# A helical minibinder against a LytTR family regulator

The starting design was a 68-residue minibinder with three helices, and it could not be placed on its target with any certainty. That target was a two-component transcriptional regulator of the LytTR family, from Bacteroidota.

Target sequence: MTVLKIGVVEDELVIARTILNSLEELGYSHCGPAINYTEAVDMLDNDKPDLVLLDIQLAGRKDGFDVAEKINETYKIPFIFLTANSDFETIGRAKLVKPHAYIVKPFTKEELYAAIEIAFNNFTAHRSHTKPEKGASHQGRNFMFVKDGYVFRKIFFDELLYLESEANYVLLHLKSLKKIMVRSTINDFMEHLDPDRFVRIHRRFSVNVHFIEDIFPDEVSLQGHRLPIGKSFRDGLFNVLGIKHS

Starting binder sequence: MTREERREKIRREAFEIIELLERWMGKKVTKRVGFPRILLLLGESNGDDEDVLEVLNEVVEELERRAQ

The predicted pose of the binder on its target:
Amino acid sequence: MTVLKIGVVEDELVIARTILNSLEELGYSHCGPAINYTEAVDMLDNDKPDLVLLDIQLAGRKDGFDVAEKINETYKIPFIFLTANSDFETIGRAKLVKPHAYIVKPFTKEELYAAIEIAFNNFTAHRSHTKPEKGASHQGRNFMFVKDGYVFRKIFFDELLYLESEANYVLLHLKSLKKIMVRSTINDFMEHLDPDRFVRIHRRFSVNVHFIEDIFPDEVSLQGHRLPIGKSFRDGLFNVLGIKHS
Amino acid sequence: MTREERREKIRREAFEIIELLERWMGKKVTKRVGFPRILLLLGESNGDDEDVLEVLNEVVEELERRAQ
Repeated sequence: MTVLKIGVVEDELVIARTILNSLEELGYSHCGPAINYTEAVDMLDNDKPDLVLLDIQLAGRKDGFDVAEKINETYKIPFIFLTANSDFETIGRAKLVKPHAYIVKPFTKEELYAAIEIAFNNFTAHRSHTKPEKGASHQGRNFMFVKDGYVFRKIFFDELLYLESEANYVLLHLKSLKKIMVRSTINDFMEHLDPDRFVRIHRRFSVNVHFIEDIFPDEVSLQGHRLPIGKSFRDGLFNVLGIKHS
Repeated sequence: MTREERREKIRREAFEIIELLERWMGKKVTKRVGFPRILLLLGESNGDDEDVLEVLNEVVEELERRAQ
């Protein structure tokens, strides 16, 4: 039984306290806060955390990027950047050190939990060179996490209306009118979805069958949208819906 | 592929992603809007390196100048 130990590197003590309280409420072990590079290295050596939450801005001459480089060279554990802004230079530099995620302050306890779990699971799978099995540790979940820029967003399957694709990009259309763009083929993305609920209807579209209102000869309607049915996708759609017409 | 050929490929992809993102989202891309998402998408196809960051920064700065 191993409880993940989360190290915190943050020089604003009010923010650090909020993070530590959230970690405790979530059931993680924790260490820190370290407020500068020297304290961060001491924490890494002495407390040996499994994952680090790392603010980019730190007291002293060295910043969070210097800590990240040290982690990558010496400790080889996952880390998540904490950022107050999403300006392009900060994010660009952050990608060069390959963090496992970013979180924008202020954040909720739920966002913190999601980021930690995704970052640690991705790190473990990458190190073993084995993809996590679909539903292995959380079988039966009604949601997934999707990376949207520097944020992981929780998406409930019942809020996902349909997928639209072009080239190697998929646009997720949500009930809330929010849209999320991911780099994927529509087929690859569909592998994360229940095939009895999400069905491809066209070269460019897949739909959540829970939201289909009407089926016309060459399109479906769902919640104010009309989407085309490709000829080669018609049989698959009818099979999922249990409609006997061939 | 030379470095110049790679940078030109990245530039073309950046403009493609920006055009698609603006059309799909209905918003203009700026240094504060869309940049992290585009950088993520470029890195997935080209790797996370300085050329990707430099080229994207050049493209966004050019687009912002055109909008002034």

All structures and changes in binding described here were predicted by computation, and none was measured. Each mutant was compared with its parent, the best design up to that point. Substitutions always refer to the binder.

## Helix 1 and positions beyond it

The first mutant, L20→V/D48→T, shortened a leucine in helix 1 and removed a negative charge from a loop. With the parent's position unsettled, neither old residue had known partners on the target. The mutant ranked worse and was no easier to place. Valine suits a helix less well than leucine, which may have contributed.

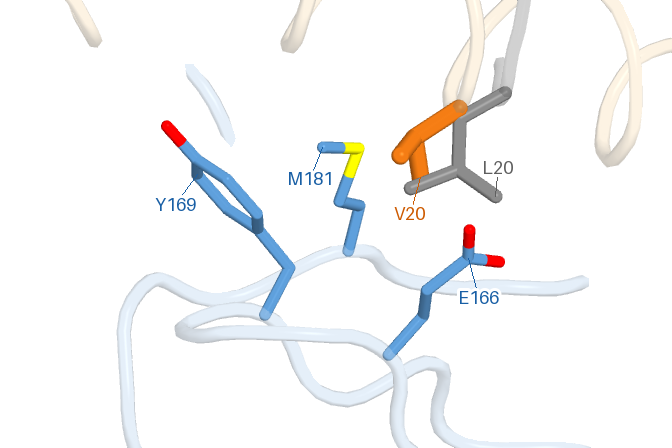
L20→V, with the old side chain in gray, the new one in orange and target residues E166, Y169 and M181 in blue. Only one of the repeated predictions is pictured each time, with dashes for its possible hydrogen bonds; a bond that most other predictions lack is treated as absent in the text.

I17→M/E44→V put a flexible methionine in place of a branched isoleucine in helix 1, and a valine in place of a glutamate in helix 2. Predicted affinity decreased. No reliable binding mode emerged, so there were no contacts to explain the loss.

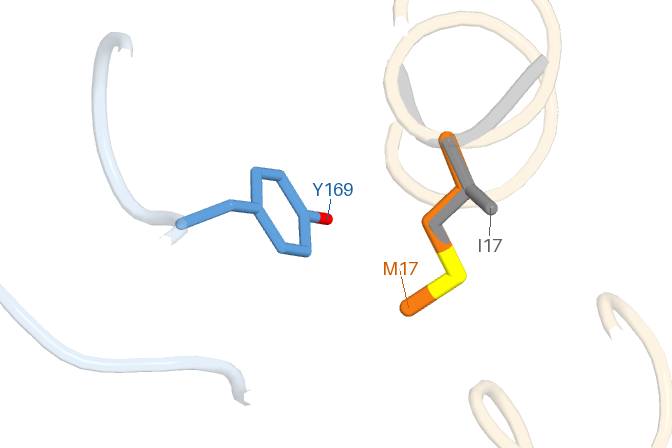
I17→M beside target Y169, with the parent superimposed on the mutant's pose.

In L20→I/W24→M, both substitutions lay in helix 1, exchanging leucine for its isomer and tryptophan for a slimmer, nonaromatic chain. The pair was predicted to be harmful. Placement remained uncertain, and the cost could have come from either position.

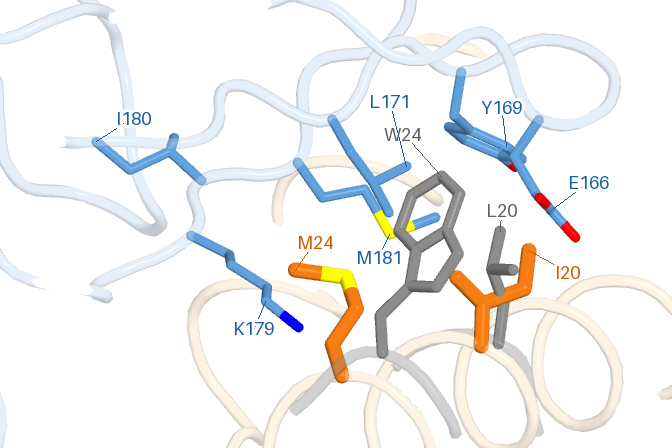
W24→M and L20→I near target E166, Y169, L171 and M181, with the parent overlaid on the mutant's pose.

R23→Y replaced a positively charged side chain in helix 1 with a neutral aromatic one. This mutant was expected to be a weaker binder. It also lacked a dependable pose, so a useful role for the arginine's charge was only a possibility.

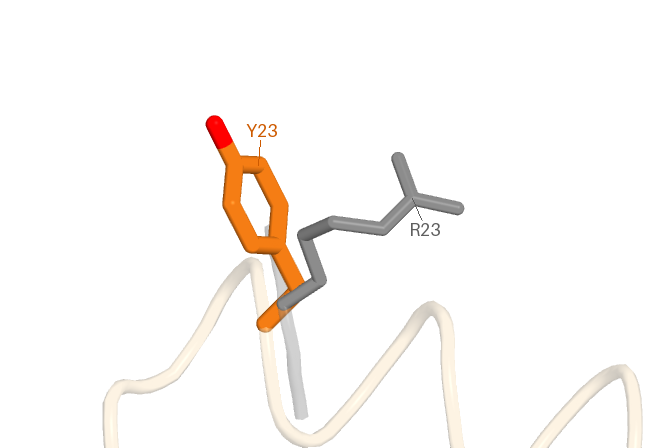
R23→Y, with the parent laid over the mutant's pose and no target residue near enough to draw.

R23→K/W24→R kept a positive charge at position 23 and added another in place of the neighboring tryptophan. It ranked below the parent. Its orientation on the target was unresolved, leaving the cause open.

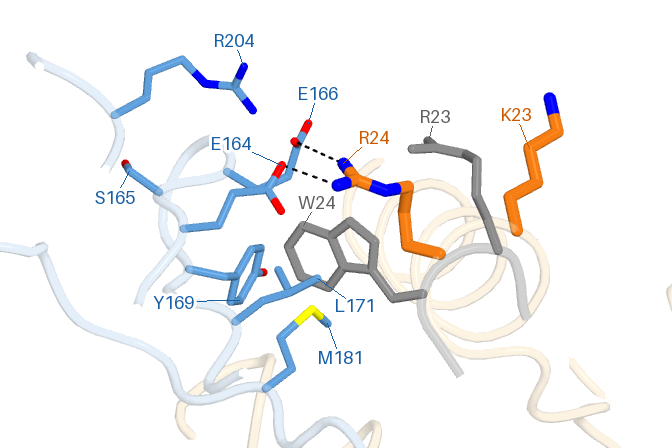
W24→R and R23→K among target residues including E164, E166, Y169 and R204.

R23→L/K31→Q removed positive charges from helix 1 and the following loop. Predicted affinity fell, again without a trustworthy model of the complex. Every mutant lacking R23 had ranked worse, although only the tyrosine had been tested alone.

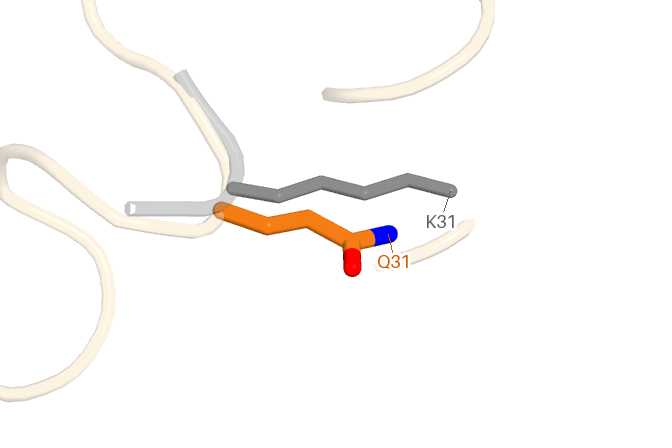
K31→Q, with the parent superimposed on the mutant's pose and no target residue within drawing distance.

## The surfaces of helices 1 and 2

E44→D shortened an acidic side chain in helix 2 while preserving its charge. The substitution was predicted to be harmless, with about the same rank and still no settled pose. The starting design remained the parent.

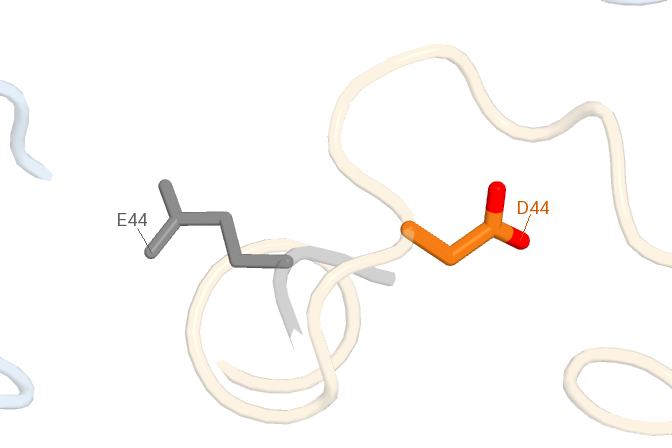
E44→D, with the parent overlaid on the mutant's pose and no target residue close enough to show.

L40→D exchanged a hydrophobic leucine in helix 2, whose contacts were likewise unknown, for a short acidic side chain. The mutant ranked better and became the parent. It could now be placed on the target, where D40 lay against the target's K147 and G149 and formed a salt bridge with K147. A carboxylate can pair with a lysine's charge as leucine cannot, and this pairing probably helped to fix the binder's orientation.

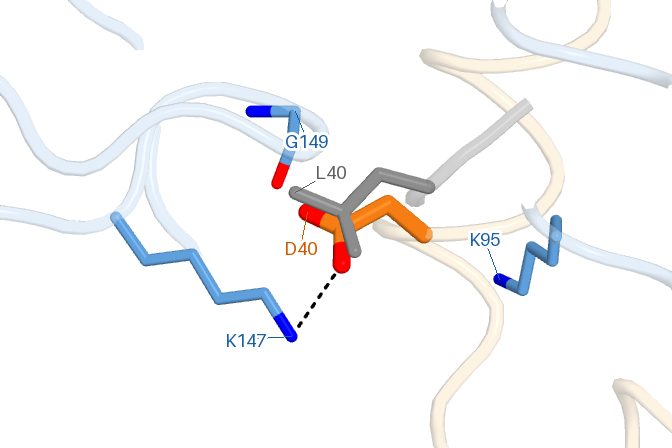
L40→D with target K95, K147 and G149.

W24→N put a small amide in place of the helix 1 tryptophan. In the parent, W24 rested against the target's strand residues E164, S165, E166, Y169, V170, L171 and M181, with a hydrogen bond to E164 and a backbone hydrogen bond to K179. Predicted affinity decreased sharply, and the binder lost its defined position. Asparagine can form hydrogen bonds too, but was probably much too small and polar to cover the surface that the indole ring had occupied.

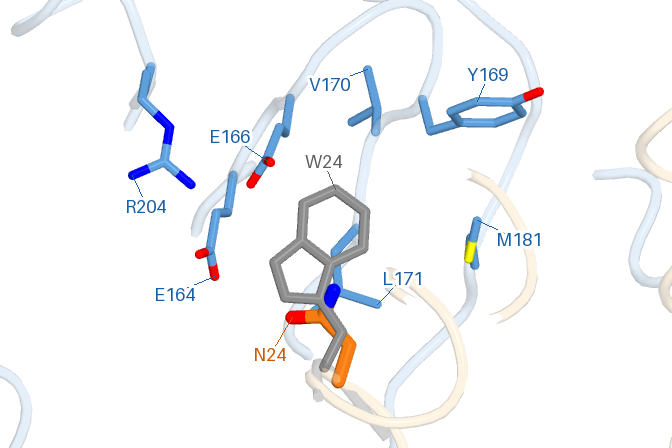
W24→N near target E164, E166, Y169, L171 and M181, with the mutant laid onto the parent's pose.

L21→Y/L41→F turned a leucine in each of the first two helices into an aromatic residue. L21 had touched the target's M181, while L41 had contacted its Y169, M181, V182 and R183 and made a backbone hydrogen bond to R183. The mutant was expected to be a far stronger binder, and both substitutions were carried forward.

The rings kept the same neighbors, although the backbone hydrogen bonds from binder positions 41 and 42 to target R183 disappeared. Elsewhere, binder R37 gained contact with target G149, and binder E44 with target R183. Close approaches of like charges were relieved between binder E19 and target E166 and between binder R23 and target R204, while a new one arose between R37 and target R153. The larger side chains may have filled the interface better and adjusted how the binder sat, but their separate shares were unknown.

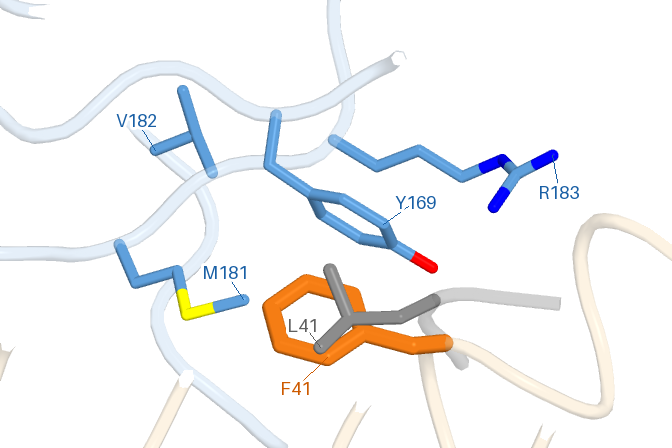
L41→F against target Y169, M181, V182 and R183.

## The target's strands and the helix around F88

F41→L/N57→I restored leucine at position 41 and put a hydrophobic residue in helix 3. F41 had sat against the target's Y169, M181, V182 and R183, whereas N57 had only grazed its F88. Together the substitutions were predicted to be harmful. I57 made fuller contact with F88, but L41 did not reach V182 in this mutant, suggesting that any gain at the target's helix failed to make up for the missing ring.

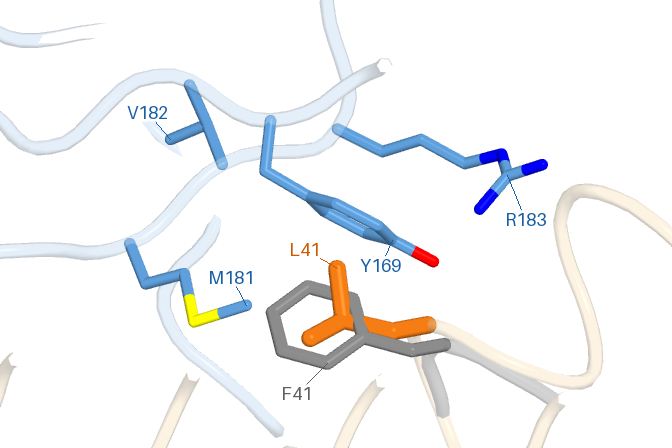
F41→L with target Y169, M181, V182 and R183.

N57→M changed only the asparagine at the edge of target F88. Predicted affinity was essentially unchanged, and the parent was retained. The methionine settled against F88, and binder E50 gained contact with target L96. Added contact along this target helix apparently did not guarantee a better rank.

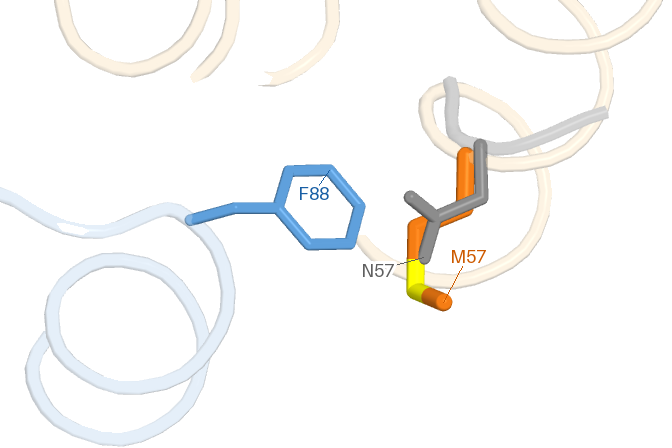
N57→M next to target F88.

F41→I placed a beta-branched side chain where the phenyl ring had met the target's Y169, M181, V182 and R183. This mutant ranked far worse. I41 kept M181 and R183 but lost Y169 and V182. Binder E44 also lost its packing against target R183, while binder E50 picked up target L96. As a single substitution, this was the clearest evidence that position 41 mattered, probably because a compact isoleucine could not span the patch as a ring did.

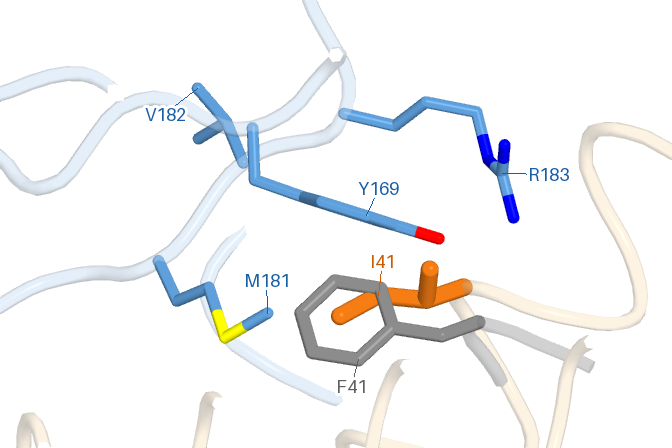
F41→I facing target Y169, M181, V182 and R183.

W24→R/N57→D introduced charges at the tryptophan that lay across the target's strands and at the asparagine that skimmed its F88. The result was expected to be a much weaker binder. R24 formed salt bridges with target E164 and E166 and kept the L171 contact and the backbone hydrogen bond to K179. However, it gave up the rest of the tryptophan's packing and came near the target's positively charged R204. Binder I17 lost contact with target Y169, and D57 stayed marginal. Position 24 was the likelier cause, consistent with W24→N: polar interactions seemed a poor exchange for broad aromatic packing.

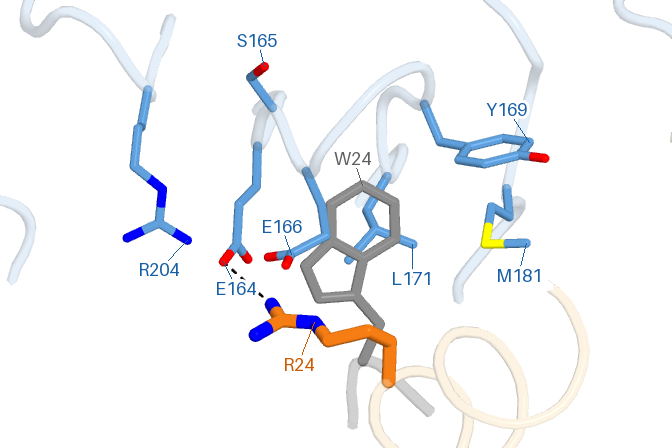
W24→R among target E164, S165, E166, Y169, L171, M181 and R204.

## Helix 2 and the following loop

F35→V/D49→W shrank a helix 2 residue that leaned on target F88 and enlarged a loop residue with no consistent target contact. Predicted affinity decreased. V35 still touched F88, W49 reached target K95, and binder L39 met target I91. Meanwhile, target R183 lost its salt bridge with binder E13 and its packing with binder E44. The gains along the target's helix may have come at the expense of R183, though neither substitution was tested separately.

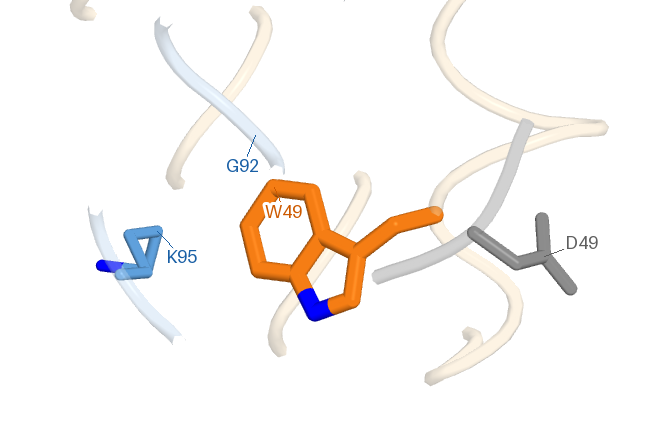
D49→W near target G92 and K95, with the parent superimposed on the mutant's pose.

R37→N/F41→W altered two positions in helix 2. R37 had contacted the target's D148 and G149, forming a salt bridge with D148 but lying close to the like-charged R153. F41 had covered the target's Y169, M181, V182 and R183. The pair was predicted to be helpful and was kept. N37 hydrogen-bonded to D148 and still touched G149, while W41 retained the phenylalanine's partners and added a backbone hydrogen bond to R183. Relief of charge repulsion, a larger ring or both could explain the gain.

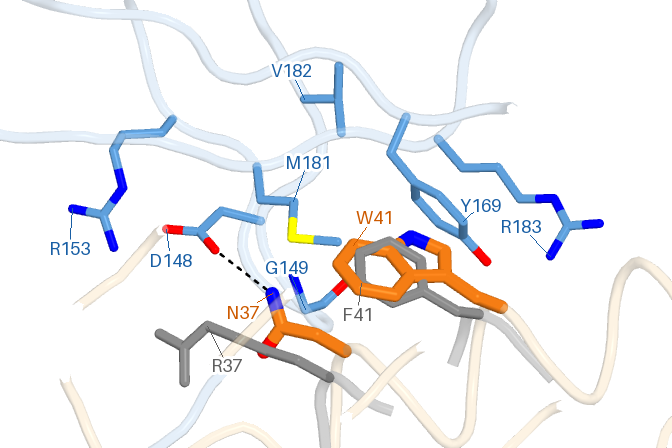
F41→W and R37→N with target D148, G149, R153, Y169, M181, V182 and R183.

## The whole interface

This last mutant was the best design overall. It carried L21→Y/R37→N/L40→D/L41→W relative to the start, ranked far better than the start, and had a confidently predicted interface.

Final binder sequence: MTREERREKIRREAFEIIELYERWMGKKVTKRVGFPNILDWLGESNGDDEDVLEVLNEVVEELERRAQ

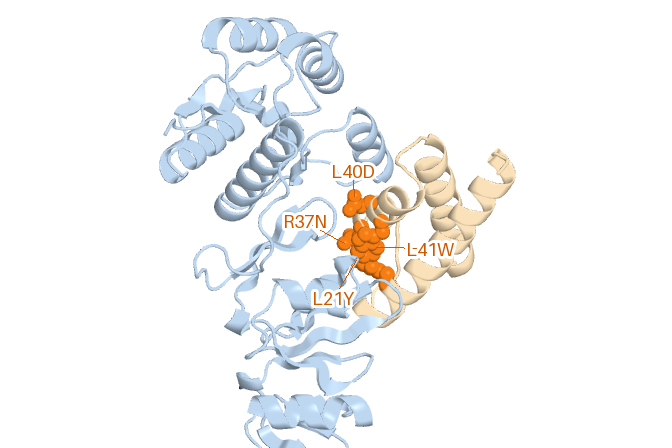
The final complex, with the target in pale blue, the binder in pale orange and the side chains that differ from the start as orange spheres.

The predictions favored large aromatic side chains at binder positions 24 and 41, over the target's strands around Y169 and M181. Tryptophan at 24 combined broad packing with a hydrogen bond to target E164. At 41, phenylalanine far outranked isoleucine, and tryptophan was part of the best combination. Binder I17, L20 and Y21 lined the same patch, although their individual contributions were not isolated.

Around this core, the predictions favored polar residues matched to the target's charges. The best supported was aspartate at 40, which paired with target K95 and K147 in the final model. There, neutral binder N37 hydrogen-bonded to target D148, binder R23 paired with target E166, and binder E13 and E44 paired with target R183.

The predictions argued against replacing W24 with a smaller or charged residue, putting an aliphatic residue at 41, or giving up R23. Extra hydrophobic contact with the target's helix from F88 to L96 brought no predicted benefit in the mutants tried.